Interviewer: The target is a Pleurocapsales response regulator containing a CheY-like receiver domain and an HD-GYP domain.

Its sequence is: MSIQTRRILLIHPHDVIEEMMQLCLETIPDCEVITVNSGFEALEKASAEQIGAILLDLDETMPDLCWREICQNLRQNPLTNSIPLILLTATPQSQELLEFQQTKKIKAISKTFDLLNLTTQVSRLLKWN

The starting minibinder is: MPEGLSAEELEELLEANIRFVEELIRRYAESEDPEKVERYRRRGYRVIRKLRRMLREVREAAA

The two are predicted to dock like this:
């Protein structure tokens, strides 16, 4: 097992829900969460830091870029195009998301109610167990 | 918080979230790094205070 820090970039407004998600995700061993609240900040951090996974909340609007633009820019940039991208949404089964999930290392998961399950699902998708 | 919940349902959700954060703090205390434990605990209690404030607001609006 690697002993290096597992760094998650969380794209979400700074609110109490985000703080709860950080607390929950940081129970993953050796995990640190960096939260950004804009698309441009997300793109900059993803290319500048050693990011092991990106979590993007689709049901929250960023002030500068929509979630599709964020995803497209991450995949078009060679520095970030291989970083696993996990989309958090209440409706992960929508046709739009099914098409996006055909893209390399993009998965959608439900963000309903069960934050403990969030940690489990993220760990399994990233194979960080 | 989800929209469309009754005041009673929102109160129950907020209470559940407070208990959940308290449990996270207890679990994290098993870390060997005292500085990380203290930082995590401070963040956890900050979240609990925000949730308790929201809970009071829900109760006052329902009264």
């Amino acid at each position: 097992m690697s002993i290096q820090t597992r760094r998650i970039l969380l794209i979400h407004p700074h609110d109490v829900i985000e703080e709860m998600m950080q607390l929950c995700l940081e129970t993953i061993p050796d995990c640190e969460v960096i939260t950004v609240n804009s698309g441009f900040e997300a793109l900059e951090k993803a290319s500048a830091e050693q990011i092991g996974a990106i979590l993007l909340d689709l049901d929250e609007t960023m002030p500068d870029l929509c979630w599709r633009e964020i995803c497209q820019n991450l995949r078009q940039n060679p520095l970030t195009n291989s970083i696993p991208l996990i989309l958090l949404t209440a409706t992960p089964q929508s046709q739009e998301l099914l098409e996006f999930q055909q893209t390399k290392k993009i998965k959608a998961i439900s963000k309903t109610f069960d934050l403990l399950n969030l940690t489990t699902q993220v760990s399994r998708l990233l194979k960080w167990n | 918080m989800p929209e469309g919940l009754s005041a009673e349902e929102l109160e129950e959700l907020l209470e559940a979230n407070i208990r959940f954060v308290e449990e996270l703090i207890r679990r994290y205390a098993e870390s060997e790094d005292p500085e990380k434990v203290e930082r995590y605990r401070r963040r956890g209690y900050r979240v609990i205070r925000k949730l308790r404030r929201m809970l009071r607001e829900v109760r006052e609006a329902a009264a």

Designer: Every structure and outcome here is a computed prediction, with nothing measured in a lab.

Interviewer: In the first round, is binding enhanced by isoleucine in place of the binder's Arg43?

Designer: No, predicted binding is diminished, so the starting design remains the incumbent, our best so far. Arginine forms a hydrogen bond with target Gln22 and a salt bridge with Glu26. Isoleucine can make neither, and lies against target Glu19, Met20 and Leu23 in a shifted pose. That packing apparently cannot replace the polar links.

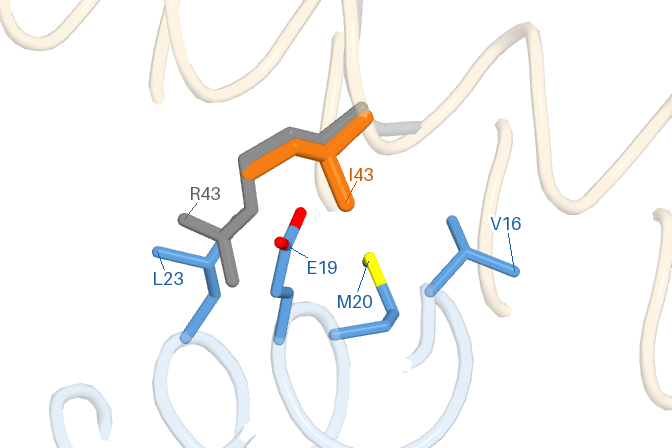
Isoleucine (orange) in place of binder Arg43 (gray, overlaid on the new pose), with target Val16, Glu19, Met20 and Leu23 (blue). Here and below, any dashes link polar atoms that lie close in one sampled model; a bond that most other predictions lack is treated as absent in the text.

Interviewer: Tell me if phenylalanine in place of binder Asn17 compromises binding.

Designer: No, predicted binding is about the same, and the edit is not kept. Asparagine touches target Met20, while the ring also reaches Leu23 and Leu115. However, the binder shifts, and its Val21 and Leu24 lose hydrophobic contacts, which may cancel the gain.

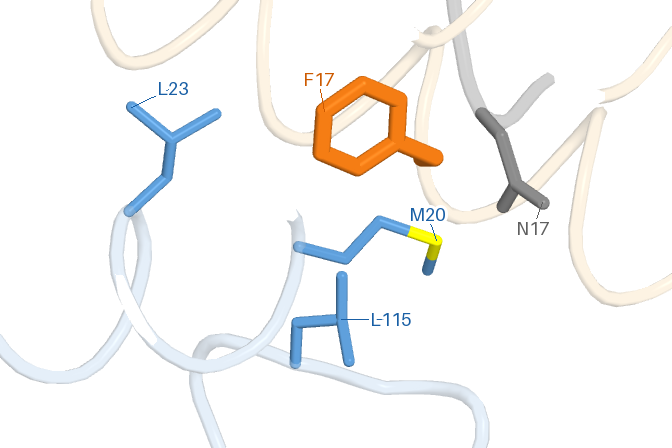
Phenylalanine in place of binder Asn17, with target Met20, Leu23 and Leu115.

Interviewer: Would glutamate in place of Lys50 hurt how this binder sticks to the target?

Designer: Yes, it's predicted to hurt badly, so lysine stays. Its salt bridge with target Glu19 disappears, and the glutamate touches only target Val16. The likely problem is that a negative charge now sits near an acidic residue, turning attraction into repulsion.

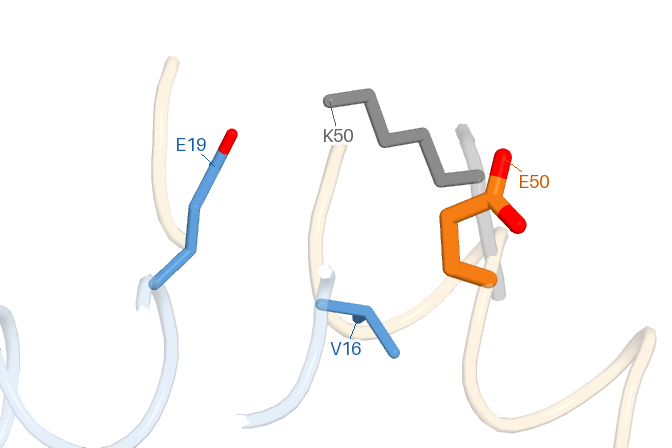
Glutamate in place of binder Lys50, with target Val16 and Glu19.

Interviewer: Is binding enhanced by valine in place of binder Tyr40?

Designer: No, it is diminished in the prediction, and the incumbent stands. Tyrosine rests against target Leu23 and hydrogen-bonds to its backbone. Valine keeps the nonpolar contact but is much shorter and has no hydroxyl for that bond. Binder Arg43 also loses its hydrogen bond to target Gln22.

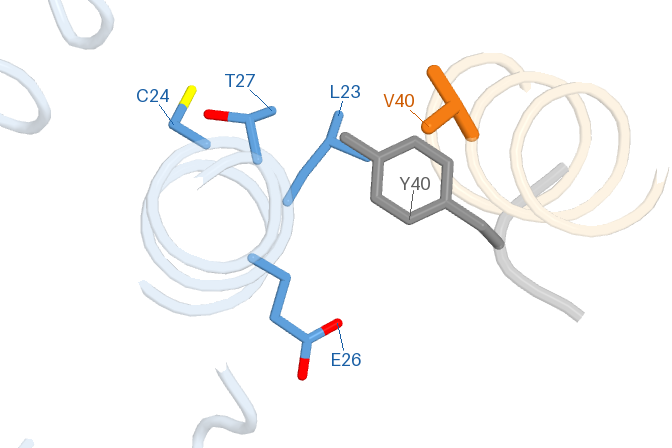
Valine in place of binder Tyr40, with target Leu23, Cys24, Glu26 and Thr27.

Interviewer: Tell me if valine in place of binder Leu24 compromises binding.

Designer: Yes, modelled binding is compromised, so the edit is dropped. Leucine, on the binder's first helix, meets target Leu23 and Cys24, while valine meets Leu23 and Thr27. Binder Asn17 and Val21 also leave target Met20 as contacts form around target Phe113. These mixed changes offer no clear cause.

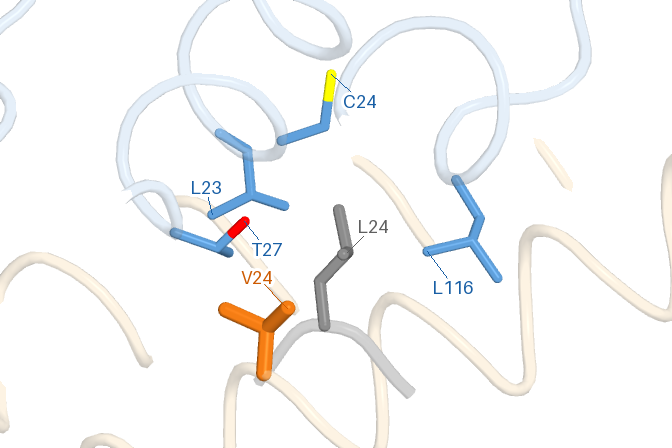
Valine in place of binder Leu24, with target Leu23, Cys24, Thr27 and Leu116.

Interviewer: Would it hurt to give the binder glutamate in place of Asn17, leucine in place of Arg43 and lysine in place of Arg46?

Designer: Yes, it's predicted to hurt greatly, and none is kept. In the incumbent, the asparagine touches target Met20, and the arginines pair with target Glu26 and Glu19. Removing a positive charge and adding a negative one may suit that acidic helix poorly, but the variant cannot be placed reliably, and no single edit can be blamed.

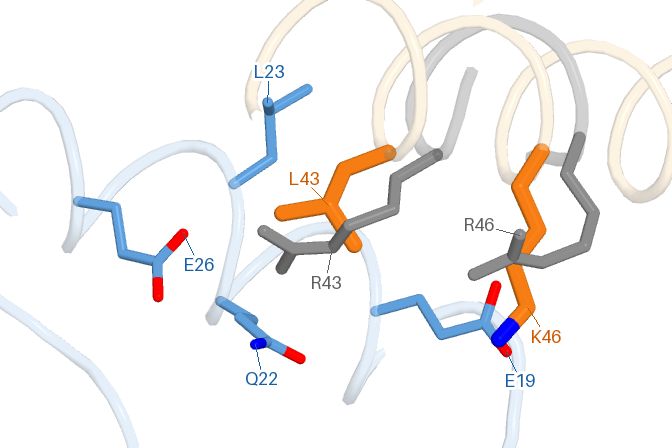
Leucine and lysine in place of binder Arg43 and Arg46, with target Glu19, Gln22, Leu23 and Glu26.

Interviewer: Is binding enhanced when the binder has asparagine in place of Leu24, phenylalanine in place of Tyr40 and phenylalanine in place of Leu51?

Designer: Yes, predicted binding is enhanced, and this variant becomes the incumbent. Binder Asn24 touches target Thr27 instead of Leu23 and Cys24. Binder Phe40 gives up tyrosine's hydrogen bond but spreads across target Leu23, Glu26 and Thr27. Where leucine met target Val16 and Met20, binder Phe51 spans target Met20, Phe113 and Leu115.

The binder's first helix also gains contacts with target Phe113 and Asp114. Broad rings plausibly suit this largely nonpolar surface, though the credit belongs to the edits as a set.

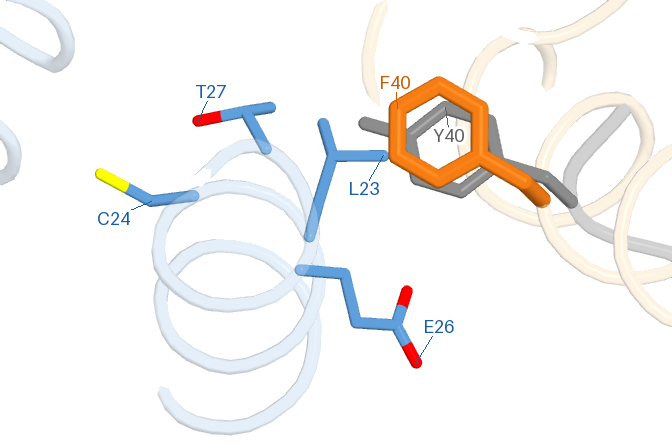
Phenylalanine in place of binder Tyr40, with target Leu23, Cys24, Glu26 and Thr27.

Interviewer: On that incumbent, tell me if leucine in place of Phe20 compromises binding.

Designer: Yes, predicted binding is severely compromised, so phenylalanine stays. Its ring nestles among target Thr27, Leu115 and Leu116. Leucine is also hydrophobic, but may be too small or differently shaped to fill that space. Its own contacts are unknown because the variant's position is uncertain.

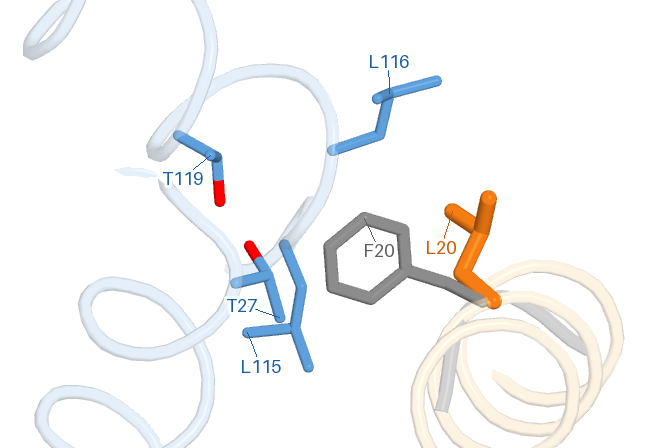
Leucine in place of binder Phe20, overlaid on the earlier pose, with target Thr27, Leu115, Leu116 and Thr119.

Interviewer: Would leucine in place of Arg27, isoleucine in place of Phe40 and glutamine in place of Val47 hurt how the binder sticks?

Designer: Yes, it's expected to hurt a great deal, and the incumbent holds. Binder Arg27 only grazes target Thr27, but Phe40 covers target Leu23, Glu26 and Thr27, and binder Val47 sits against target Glu19, Met20 and Leu23. Losing the ring or putting a polar amide against nonpolar side chains could each be costly. No dependable pose emerges to help separate them.

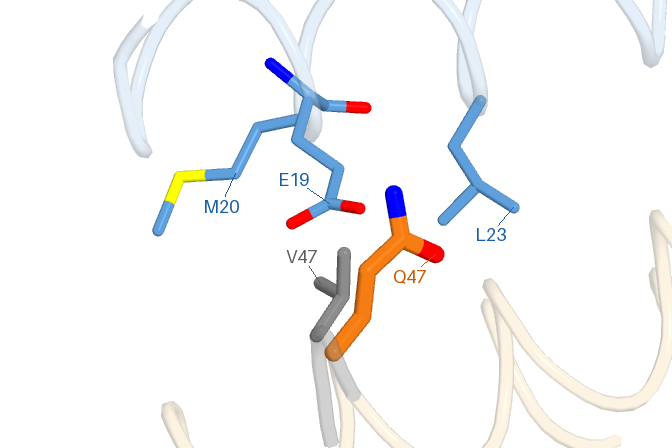
Glutamine in place of binder Val47, overlaid on the earlier pose, with target Glu19, Met20 and Leu23.

Interviewer: Is binding enhanced by proline in place of binder Glu3?

Designer: No, computed binding is essentially unaltered, and glutamate stays. This position lies in the binder's opening loop, where neither side chain makes lasting contact with the target in this pose. That is probably why stiffening the backbone and removing a charge matter little.

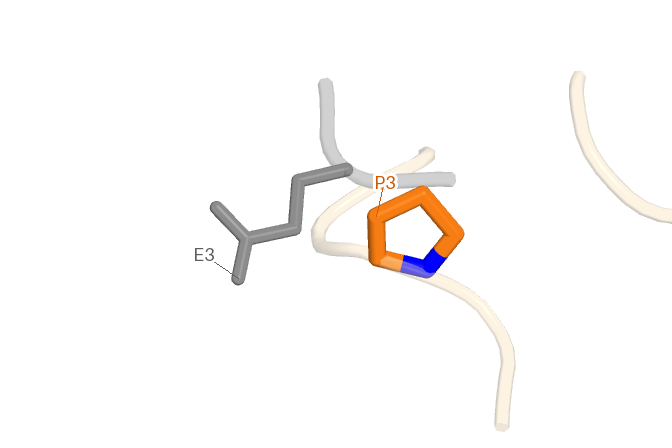
Proline in place of binder Glu3, with no target residue near enough to show.

Interviewer: Tell me if phenylalanine in place of binder Met54 compromises binding.

Designer: Yes, heavily, according to the prediction, so it is dropped. Methionine touches target Phe113, whereas the ring meets target Val16 and Ile17. Elsewhere, binder Phe20 loses target Leu115, and binder Tyr28 loses its hydrogen bond to target Glu26's backbone. A rigid ring may disturb a fit that flexible methionine accommodates.

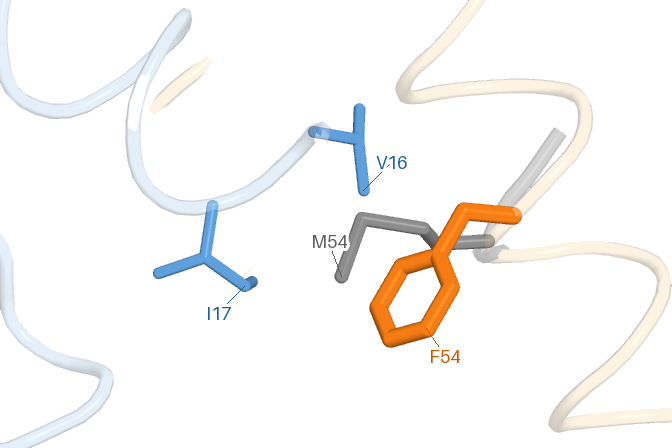
Phenylalanine in place of binder Met54, the old binder overlaid on the new pose, with target Val16 and Ile17.

Interviewer: Would arginine in place of Phe20 hurt how the binder sticks?

Designer: Yes, it's predicted to hurt severely, and phenylalanine again stays. No trustworthy arrangement emerges, but burying a charge where the ring meets target Leu115 and Leu116 should be costly. Taken with the leucine result, this suggests the site favors both nonpolar character and aromatic shape.

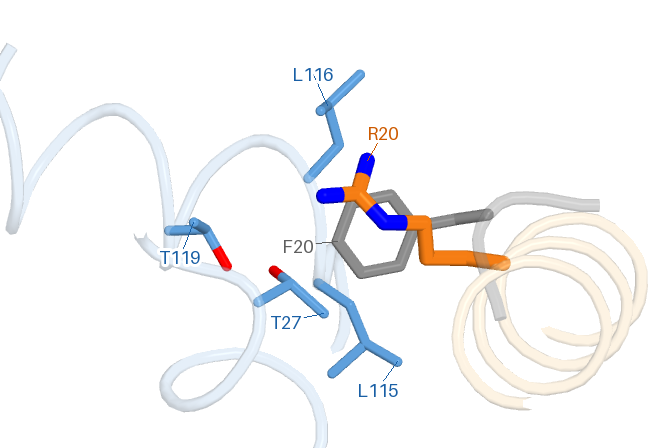
Arginine in place of binder Phe20, with target Thr27, Leu115, Leu116 and Thr119.

Interviewer: Is binding enhanced by tryptophan in place of binder Phe40?

Designer: No, modelled binding is diminished, and the incumbent stands. Tryptophan keeps target Leu23 and Thr27 but loses Glu26, while binder Asn17 and Phe20 both come away from target Leu115. The larger ring may disturb how the neighbouring helix sits.

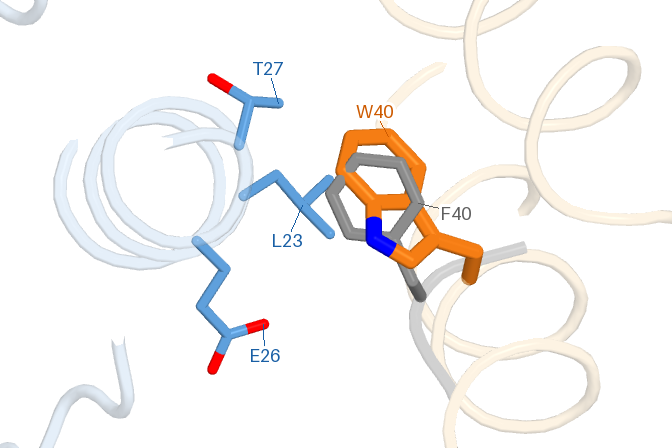
Tryptophan in place of binder Phe40, with target Leu23, Glu26 and Thr27.

Interviewer: Tell me if binding is compromised by histidine in place of the binder's Arg43, asparagine in place of Arg46 and methionine in place of Phe51.

Designer: Yes, predicted binding is greatly compromised, so all are discarded. In the incumbent, both arginines form salt bridges with target Glu19, and Arg43 also pairs with target Glu26. Their replacements are shorter and largely uncharged, while methionine removes the ring contacting target Met20, Phe113 and Leu115. Any of these could matter, and the variant's pose is unresolved.

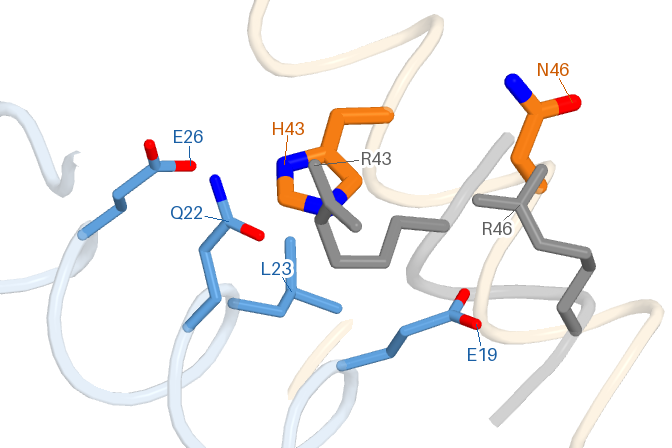
Histidine and asparagine in place of binder Arg43 and Arg46, with target Glu19, Gln22, Leu23 and Glu26.

Interviewer: Would phenylalanine in place of Tyr28, methionine in place of Arg46 and isoleucine in place of Phe51 hurt the binder's grip?

Designer: Yes, it's predicted to hurt badly, and none carries forward. The edits remove the hydroxyl that bonds to target Glu26's backbone, a charge paired with target Glu19, and the ring beside target Met20 and Phe113. The losses may add up, but the modelled complex is too uncertain to show how.

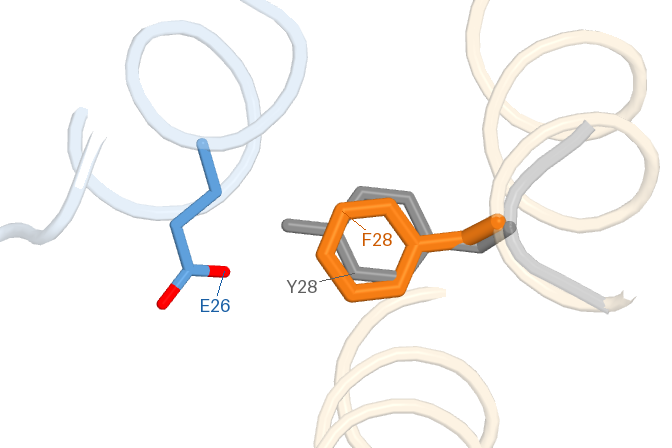
Phenylalanine in place of binder Tyr28, overlaid on the earlier pose, with target Glu26.

Interviewer: Is binding enhanced by arginine in place of the binder's Pro2, alanine in place of Leu13 and isoleucine in place of Phe40?

Designer: No, predicted binding is sharply diminished, and the incumbent remains. Binder Pro2 and Leu13 both touch target Phe113, and a charged arginine and a small alanine would probably cover it less well. Isoleucine also removes the ring over target Leu23. Both variants carrying that isoleucine lack a reliable pose, though neither isolates its effect.

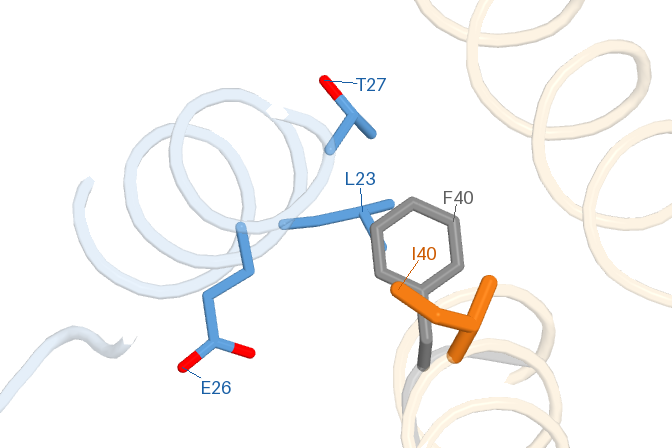
Isoleucine in place of binder Phe40, with target Leu23, Glu26 and Thr27.

Interviewer: Tell me if phenylalanine in place of Asn17 compromises binding on the present incumbent.

Designer: It doesn't; it's predicted to strengthen it, and the edit is kept. Asparagine's hydrogen bonds to the backbone of target Phe113 and Leu115 give way to a ring lying across target Met20, Leu23, Cys24 and Leu115. The pose shifts, bringing binder Pro2 to target Ile17 and binder Glu3 to target Glu60.

The same edit made little difference in round two, so its value seems to depend on the edits adopted since. Perhaps replacing binder Leu24 left room for the ring beside target Cys24.

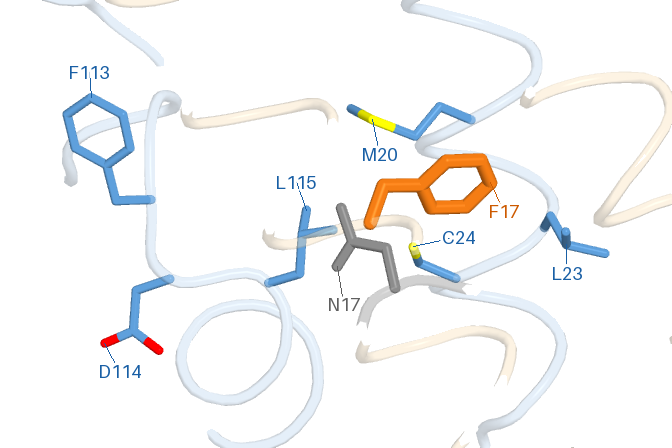
Phenylalanine in place of binder Asn17, with target Met20, Leu23, Cys24, Phe113, Asp114 and Leu115.

Interviewer: Which design comes out best overall?

Designer: This last incumbent, with phenylalanine in place of Asn17, Tyr40 and Leu51, and asparagine in place of Leu24. It is predicted to bind far better than the start, with a confidently modelled interface.

Its sequence is: MPEGLSAEELEELLEAFIRFVEENIRRYAESEDPEKVERFRRRGYRVIRKFRRMLREVREAAA

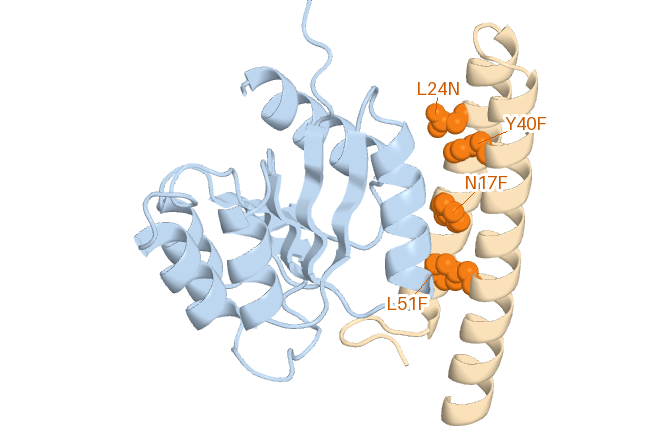
The final complex, with the target pale blue, the binder pale orange and side chains that differ from the start as orange spheres.

Interviewer: What does this target want from a binder?

Designer: The predictions favor aromatic coverage of its nonpolar surface, bordered by positive charge. On the binder's first helix, Phe17 covers target Met20, Leu23, Cys24 and Leu115, while binder Phe20 fits between target Cys24, Thr27, Leu115, Leu116 and Thr119. On the second helix, Phe40 meets target Leu23 and Thr27, and Phe51 meets target Ile17 and Met20, although those two rings arrived together with binder Asn24. Binder Val47 and Met54 extend the nonpolar face toward target Val16. At the edge, long basic side chains are favored, with binder Arg43 pairing with target Glu26 and binder Lys50 with target Glu19.

The predictions argue against removing or reversing those charges, replacing the ring at binder position 20, using a small branched residue or tryptophan at 40, or putting phenylalanine at 54. They also favor revisiting a neutral edit once its neighbours have changed.